# Nanobody variants against a PTS subunit IIA

The target is subunit IIA of a lactose/cellobiose phosphotransferase system (PTS) transporter from Erysipelotrichales.

Target sequence: MKEYNASDLNKLAMEIILYAGDCRNLVNDAFKASGDGKNFEEIKELFNQARLKITKAHKLQTDVIQSTILNEKQEMTMLFIHAQDTLMTINSELFISENVLQLYYKSGLHLNLKLDQ

The site spans two helical stretches of the target, H58 to L70 and M78 to N91, and the loop between them. It mixes nonpolar side chains, such as I65, I69, M76, I81 and M88, with polar ones, such as H58, Q84 and D85.

Starting nanobody: QVQLQESGGGLVQPGGSLRLSCAASGFISEHAIDSWVRQAPGEGREWVSSIFVRSGQTYYADSVKGRFTIARDNVKNTLYLLMDSLKSDDTAVYYCARADFIGPGVTRSWGQGTQVTVSS

Computed backbone of the complex, before any changes:
Amino acid sequence: MKEYNASDLNKLAMEIILYAGDCRNLVNDAFKASGDGKNFEEIKELFNQARLKITKAHKLQTDVIQSTILNEKQEMTMLFIHAQDTLMTINSELFISENVLQLYYKSGLHLNLKLDQ
Amino acid sequence: QVQLQESGGGLVQPGGSLRLSCAASGFISEHAIDSWVRQAPGEGREWVSSIFVRSGQTYYADSVKGRFTIARDNVKNTLYLLMDSLKSDDTAVYYCARADFIGPGVTRSWGQGTQVTVSS
Repeated sequence: MKEYNASDLNKLAMEIILYAGDCRNLVNDAFKASGDGKNFEEIKELFNQARLKITKAHKLQTDVIQSTILNEKQEMTMLFIHAQDTLMTINSELFISENVLQLYYKSGLHLNLKLDQ
Repeated sequence: QVQLQESGGGLVQPGGSLRLSCAASGFISEHAIDSWVRQAPGEGREWVSSIFVRSGQTYYADSVKGRFTIARDNVKNTLYLLMDSLKSDDTAVYYCARADFIGPGVTRSWGQGTQVTVSS
């Protein structure tokens, strides 16, 4: 079981934040693609890629969580706690955004955008 | 210091189910991580599962993923482990633990443990 000093924790925290940011960028790409008239299958693929990014962020936390519980000497930093909060925020953005775009396509509103150019 | 007390252990057949409970006394900390850890006879401690109190996000060891569910009742300040599809390898003393990040450093609390035995 690896012990993480504060520098290691801050590096992992930055990686988690970067993966969460990649997820957000892919969600933004999905909104842009919908505005460009892409079909729902292309949108769904962007969301699948976004979920892969956030899954990697969650996996990075597992070893640190295990060490935090089992190792009396394992420290914790506020940046690492912030990374968890950021991850949950982006997870909520992913959930809401996917539902919004599903409604957009299901309602037929995407056809109006093409017609009103 | 938070006082933690486990309950719900016992003898069960392979494939059976158990629900463990961990009652906590003291402040409810939203910055804490609550965990289950197990120790089989003659072995070291093995992390089983954790939940972040604030977010509700859960994490599982690969050995229990898909079979165990960690949950928390914030009103009762009680942590649960729902164990399904139990195997003989799950036989251990199960401990609840809290890592709390209020103030400088980490404050850790452990329960006394509850025995889970899976045998024919």

Numbering is sequential along each chain and follows no antibody scheme. Every mutation is in the binder. All structures and outcomes here express a computational model's assessment of the interface, and none is a laboratory measurement.

## CDR2 and the surrounding contacts

Step 1 pairs S35→K in CDR1 with Y59→M in CDR2, and the variant is a poorer predicted binder than the start. S35 originally rests against target I69, while Y59 hydrogen-bonds to target H58 and Q84 and lies along Q61 and I65. The variant has no reliable placement, so its contacts are unknown. Either a charge beside a nonpolar residue or the loss of the tyrosine could be responsible.

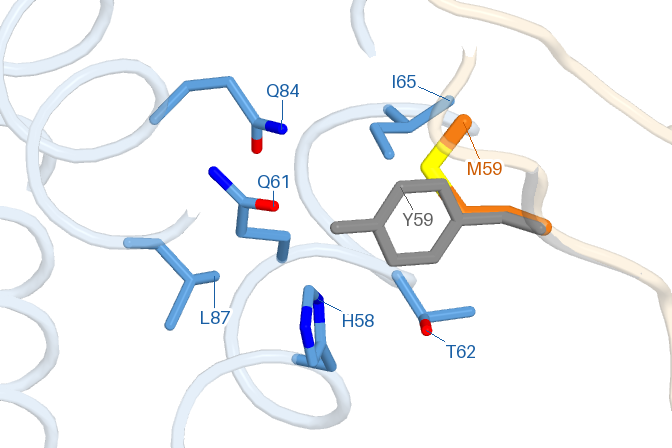
Y59→M, overlaid on the earlier pose near target H58, Q61, I65 and Q84, with the old side chain in gray, the new one in orange and target residues in blue. Dashes in these pictures mark polar contacts in a single prediction; the text goes by what most predictions agree on, which may be fewer bonds.

Step 2 makes S55→I in CDR2, and predicted binding is weaker. The serine sits against target M88, and the isoleucine variant cannot be positioned with confidence. A nonpolar neighbour might seem to suit methionine, but this spot may lack room for a branched side chain.

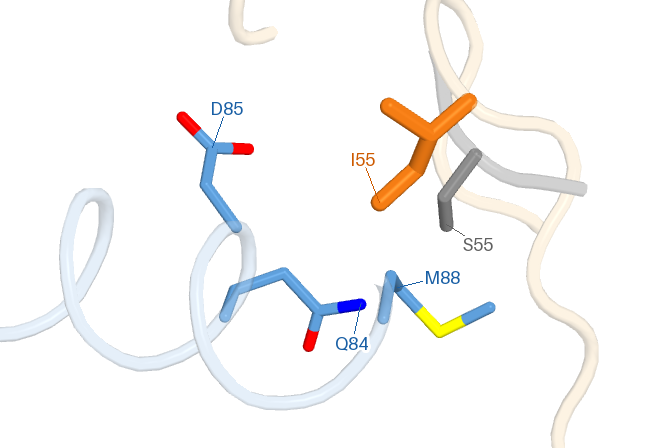
S55→I beside target Q84, D85 and M88.

Step 3 combines R54→S in CDR2 with R108→D in CDR3, and it underperforms in silico. R54 forms a salt bridge with target D85, and R108 hydrogen-bonds to the backbone of target T68, N71, E72 and Q74. The new pose is uncertain, but serine has no charge to offer, and aspartate cannot donate hydrogen bonds to backbone carbonyls. Either loss could matter.

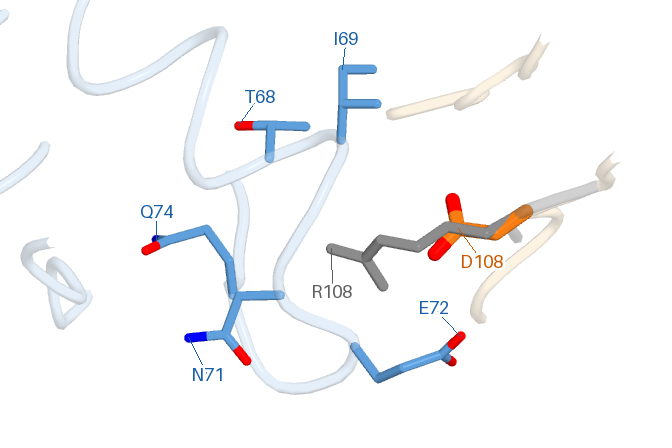
R108→D, overlaid on the earlier pose near target T68, N71, E72 and Q74.

Step 4 tries F52→D in CDR2, and the predicted effect is negative. The phenyl ring lies against target I65 and Q84, and no dependable pose emerges with aspartate. Trading nonpolar contact for a partly buried charge is a likely cost. The start remains the best design so far.

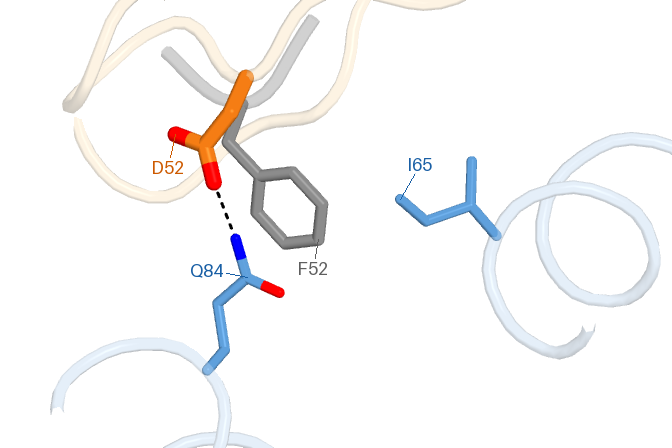
F52→D beside target I65 and Q84.

## CDR3 and the helix-facing surface

Step 5 makes P104→T in CDR3, and the variant is a better predicted binder. The proline has no consistent target contact, whereas threonine just reaches target M76. So faint a contact explains little, though replacing proline also frees the backbone and restores an amide hydrogen, which may help the loop settle. T104 is carried forward in the best design so far.

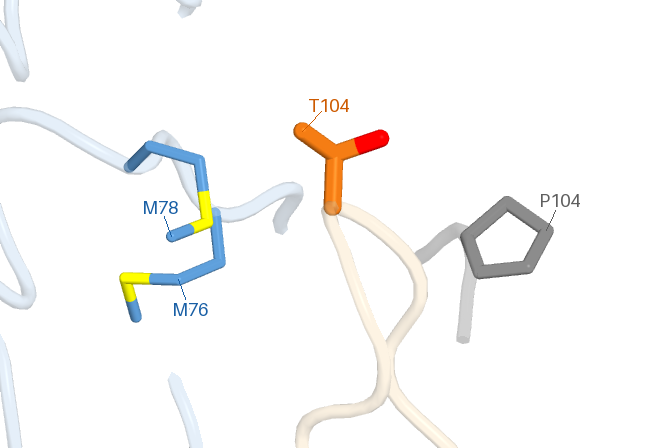
P104→T near target M76 and M78, with the old binder overlaid on the new pose.

Step 6 introduces S35→F and T104→M, and predicted binding is much weaker. The small S35 meets target I69, and T104 grazes target M76. Both replacements are bulkier, so crowding is plausible, but the complex is too uncertain to show where.

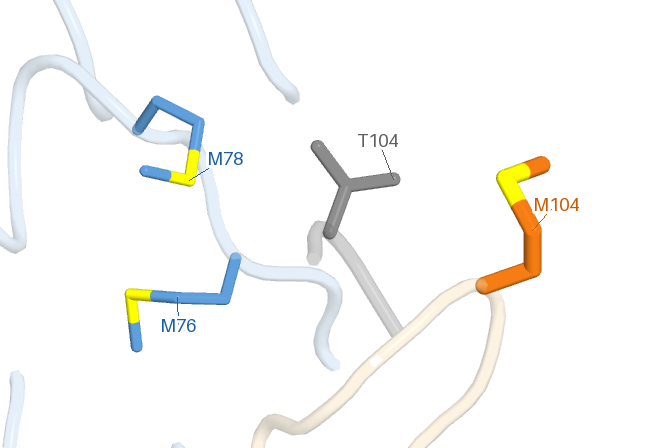
T104→M, overlaid on the earlier pose near target M76 and M78.

Step 7 joins I33→E in CDR1 with Y59→L, giving a poorer predicted binder. I33 lightly contacts target I69, and Y59 spans target H58, Q61, T62 and I65 while hydrogen-bonding to H58 and Q84. No trustworthy pose results. Glutamate would bring charge to a nonpolar patch, and leucine lacks both the ring and the hydroxyl.

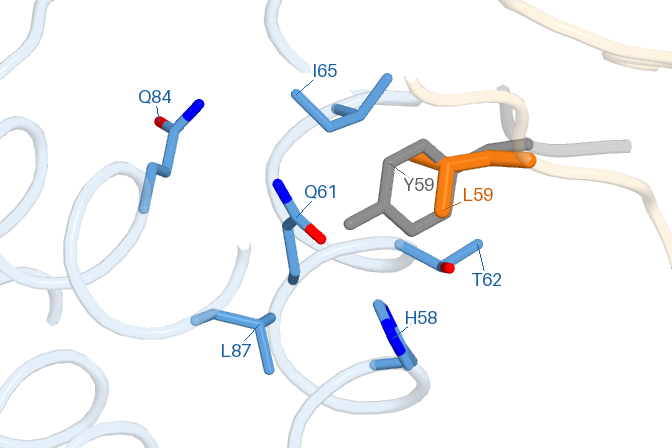
Y59→L among target H58, Q61, T62, I65 and Q84.

Step 8 makes I33→V, Q57→P in CDR2, and T104→M, and the predicted effect is strongly negative. Beforehand, Q57 lies against target H58 and M88, while the other two positions only skim target I69 and M76. The variant's placement is unresolved. Proline may distort CDR2, although T104→M, shared with step 6, is also a suspect.

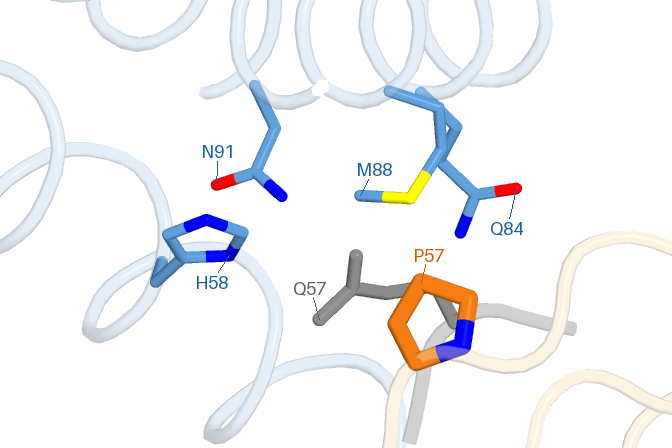
Q57→P near target H58, Q84, M88 and N91.

## CDR2 along the target helices

Step 9 changes CDR2 with S50→F, F52→L and Q57→Y, and it underperforms by a wide margin in silico. S50 brushes target I65 and I69, F52 meets target I65 and Q84, and Q57 meets target H58 and M88. A ring in place of the small S50 could push the surfaces apart, but without a credible pose or separate variants that remains conjecture.

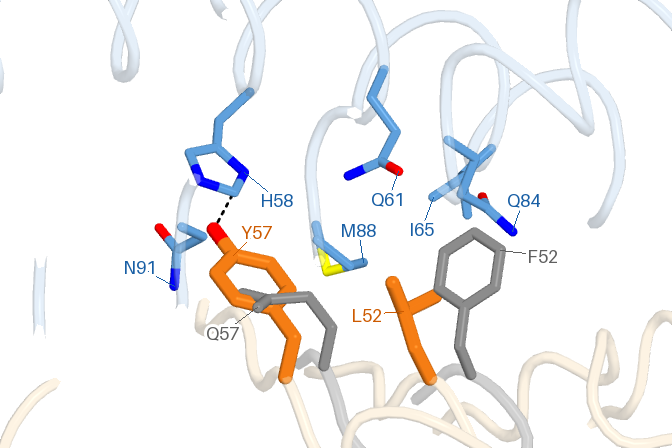
Q57→Y and F52→L near target H58, I65, Q84 and M88.

Step 10 pairs S50→L with S55→I, producing a much poorer predicted binder. The serines sit by target I65 and I69 and by target M88, respectively, and their replacements cannot be placed reliably. The drop exceeds that for S55→I alone, hinting that bulk at binder position 50 adds a cost, although step 2 has a different parent.

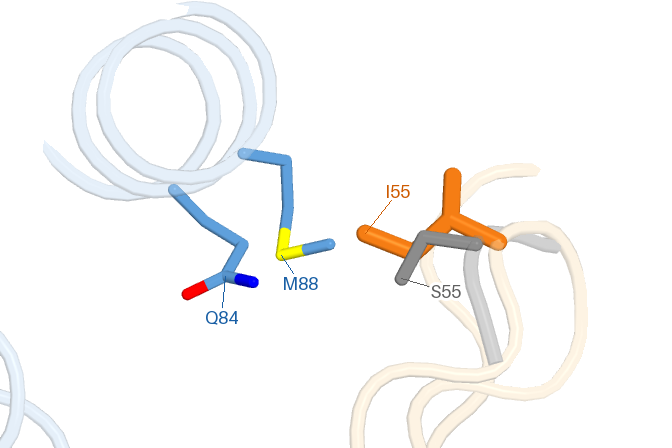
S55→I, overlaid on the earlier pose near target Q84 and M88.

## CDR2 and CDR3 across the helices and loop

Step 11 combines Q57→S with V106→Q in CDR3, and predicted binding is essentially unchanged. S57 leaves target H58, keeps M88 and gains a hydrogen bond to Q84. Where V106 only skims the target loop, Q106 rests against target E75 and M76 and hydrogen-bonds to the M76 backbone. Binder A99 and F101 also gain contacts, but F101 loses target T68 and binder R108 loses its bond to target N71. Gains and losses may cancel, and neither mutation is kept.

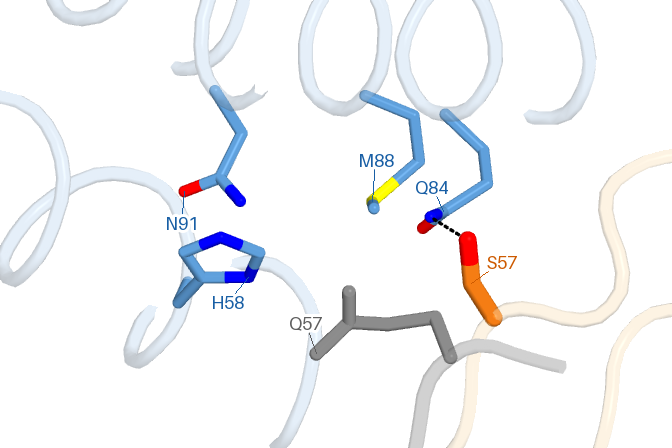
Q57→S near target H58, Q84, M88 and N91.

Step 12 makes Y59→S together with F101→Q in CDR3, and predicted binding is far weaker. Y59 covers the target helix from H58 to I65, while F101 lies against target T68, M76 and I81. The variant has no settled pose. Smaller polar side chains probably give up packing in both regions.

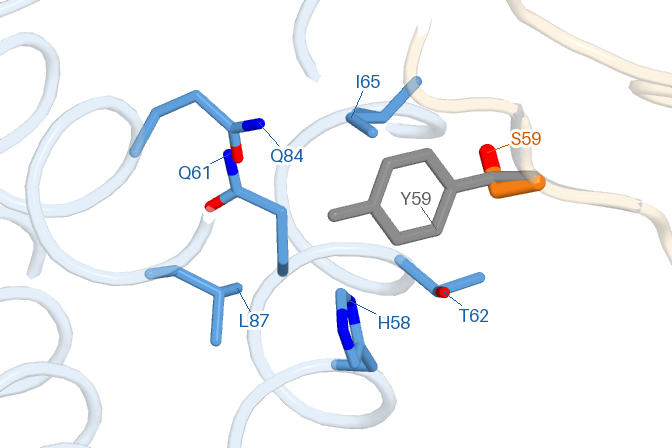
Y59→S, overlaid on the earlier pose near target H58, Q61, I65 and Q84.

Step 13 makes Y59→S alone, and the predicted effect is negative. The pose is again uncertain, but serine is probably too short to reproduce tyrosine's packing or its hydrogen bonds to target H58 and Q84. The larger drop in step 12 suggests that F101→Q carries an additional penalty.

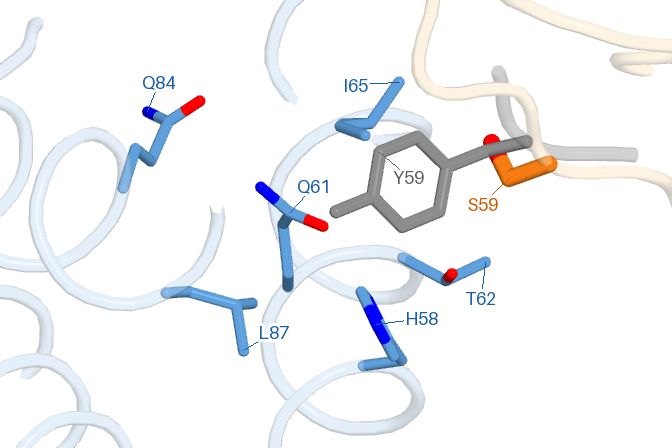
Y59→S among target H58, Q61, T62, I65 and Q84.

Step 14 introduces Q57→V and F101→E, and the variant underperforms in silico. V57 retains target M88 but loses H58, and E101 retains target M76 but loses T68 and I81. Binder framework residue R45 also loses its hydrogen bond to the backbone of target L70. Thinner packing and a carboxylate in nonpolar surroundings could both contribute. The step 5 variant is still the best design so far.

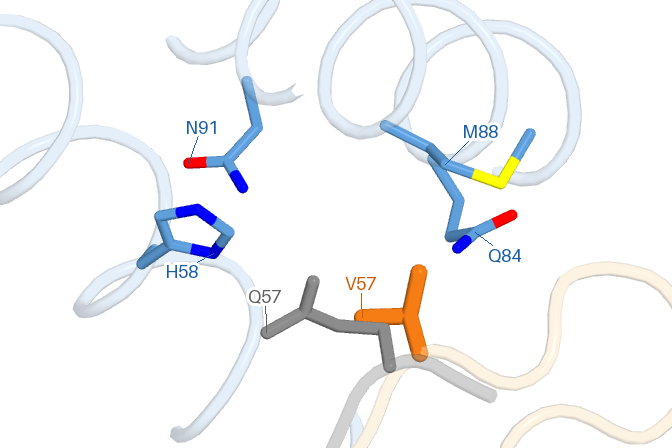
Q57→V near target H58, Q84, M88 and N91.

Step 15 pairs F52→I with G105→K in CDR3, and predicted binding is stronger. The ring's packing against target I65 and Q84 gives way to glancing contacts with Q61, I65, Q84 and M88. Binder position 105 has no consistent partner before or after. Elsewhere, binder Y59 trades its hydrogen bond to target Q84 for contact with M88, and binder T104 now sits against target M76 with a backbone-to-backbone hydrogen bond. The benefit may therefore be indirect, and it cannot be assigned to either mutation. Both are carried forward.

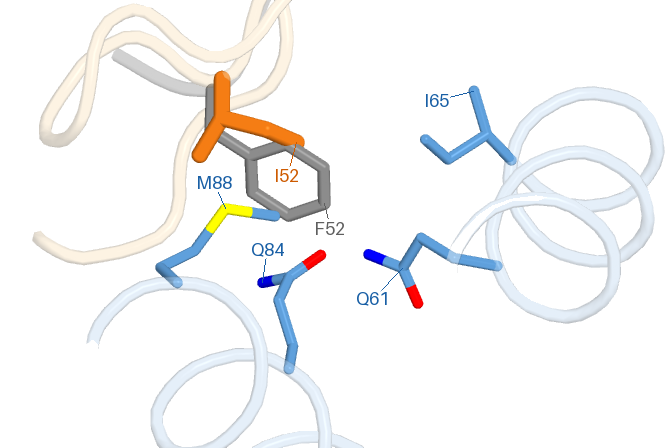
F52→I near target Q61, I65, Q84 and M88.

Step 16 makes Q57→M and F101→I, giving a much better predicted binder. M57 keeps target M88 while giving up glutamine's contact with H58 and hydrogen bond to N91. I101 meets target M76 and I81, where the parent's phenylalanine meets T68 and M76. Binder I33 gains target I69, although binder Y59 and T104 shed some packing. Aliphatic side chains may fit these nonpolar patches more closely, but their separate contributions are unknown. Both enter the best design so far.

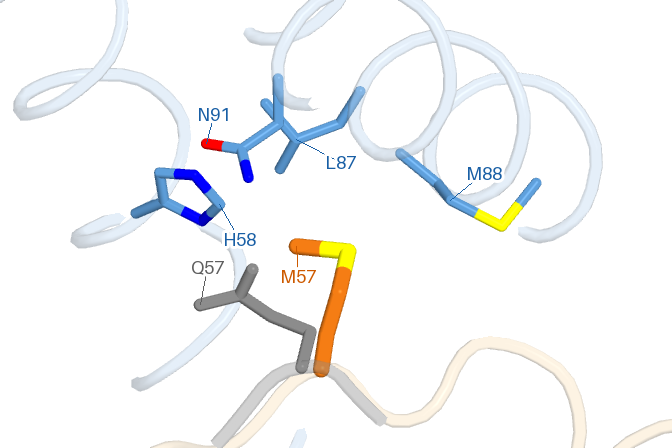
Q57→M near target H58, L87, M88 and N91.

Step 17 combines I52→M with I101→E, and the predicted effect is strongly negative. M52 adds target I65 to the existing contact with Q84. E101 keeps target M76 but loses I81, and binder T104 loses both its packing and its backbone bond with target M76. Glutamate is the likelier cause, since the same loss of target I81 accompanies it in step 14. Neither mutation is kept.

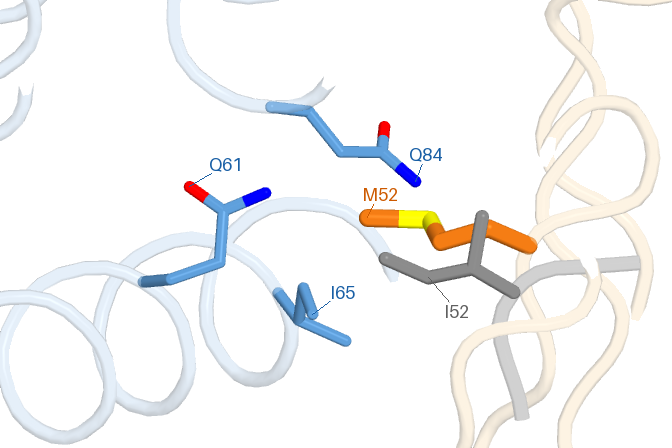
I52→M near target Q61, I65 and Q84.

Step 18 combines I52→M with D100→N and T107→I in CDR3, and it outperforms the best design so far in silico. I52 rests against target Q84, whereas M52 lightly touches target Q61, I65, Q84 and M88. Neither CDR3 position has a steady partner before or after, so direct contacts do not explain the gain. Farther away, binder H31 gains a hydrogen bond to target D85, and binder W47 gains contact with target L70. Methionine is tolerated here, which adds to the suspicion of glutamate in step 17. All three mutations are kept.

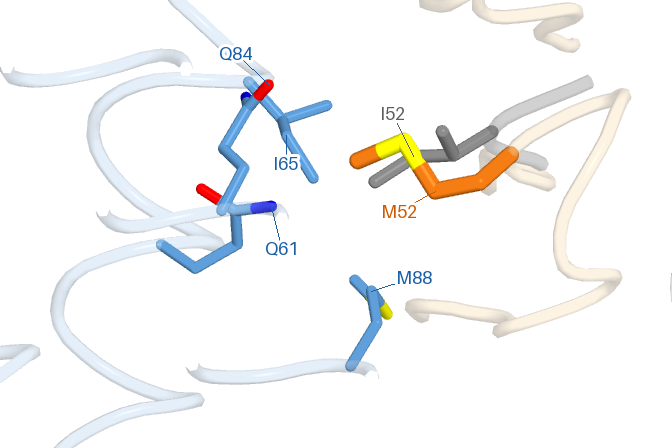
I52→M near target Q61, I65, Q84 and M88.

## The whole interface

The step 18 variant is the best overall, a far better predicted binder than the start, with a confidently modelled interface. It carries F52→M, Q57→M, D100→N, F101→I, P104→T, G105→K and T107→I.

Final sequence: QVQLQESGGGLVQPGGSLRLSCAASGFISEHAIDSWVRQAPGEGREWVSSIMVRSGMTYYADSVKGRFTIARDNVKNTLYLLMDSLKSDDTAVYYCARANIIGTKVIRSWGQGTQVTVSS

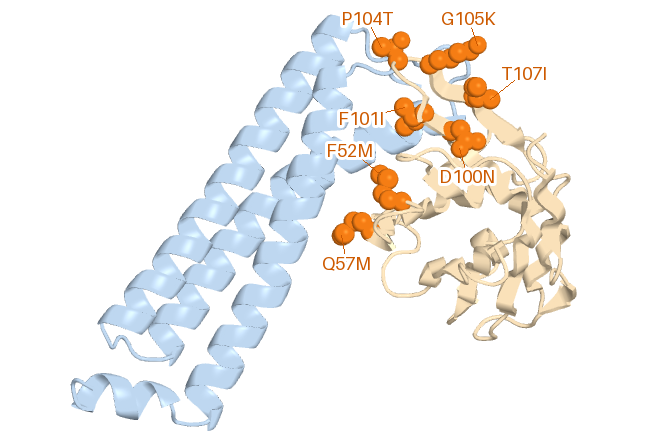
The final complex, with the target in pale blue, the binder in pale orange and side chains that differ from the start as orange spheres.

The predictions favor a largely nonpolar binding face supported by well-placed hydrogen bonds. Binder I33, S35, V37, W47 and W110 cover the target helix around I65, I69 and L70. Beside them, tyrosine is preferred at binder position 59, supplying a broad ring and a hydrogen bond to target H58. The best variant meets target M88 with a small serine at position 55 and methionine at 57, and the leading variants have isoleucine or methionine at 52.

In CDR3, the predictions favor a nonpolar residue at 101, isoleucine in the best variant, against target M76 and I81. They prefer threonine to proline at 104, where the backbone pairs with that of target M76. Binder R108 stays bonded to the backbone in and beside the target loop.

The clearest things to avoid, each tested alone, are aspartate at binder position 52, isoleucine at 55 and serine at 59. Combined mutations also argue, less directly, against glutamate or glutamine at 101, large side chains at 35 and 50, methionine at 104, and replacing the arginines at 54 and 108 together.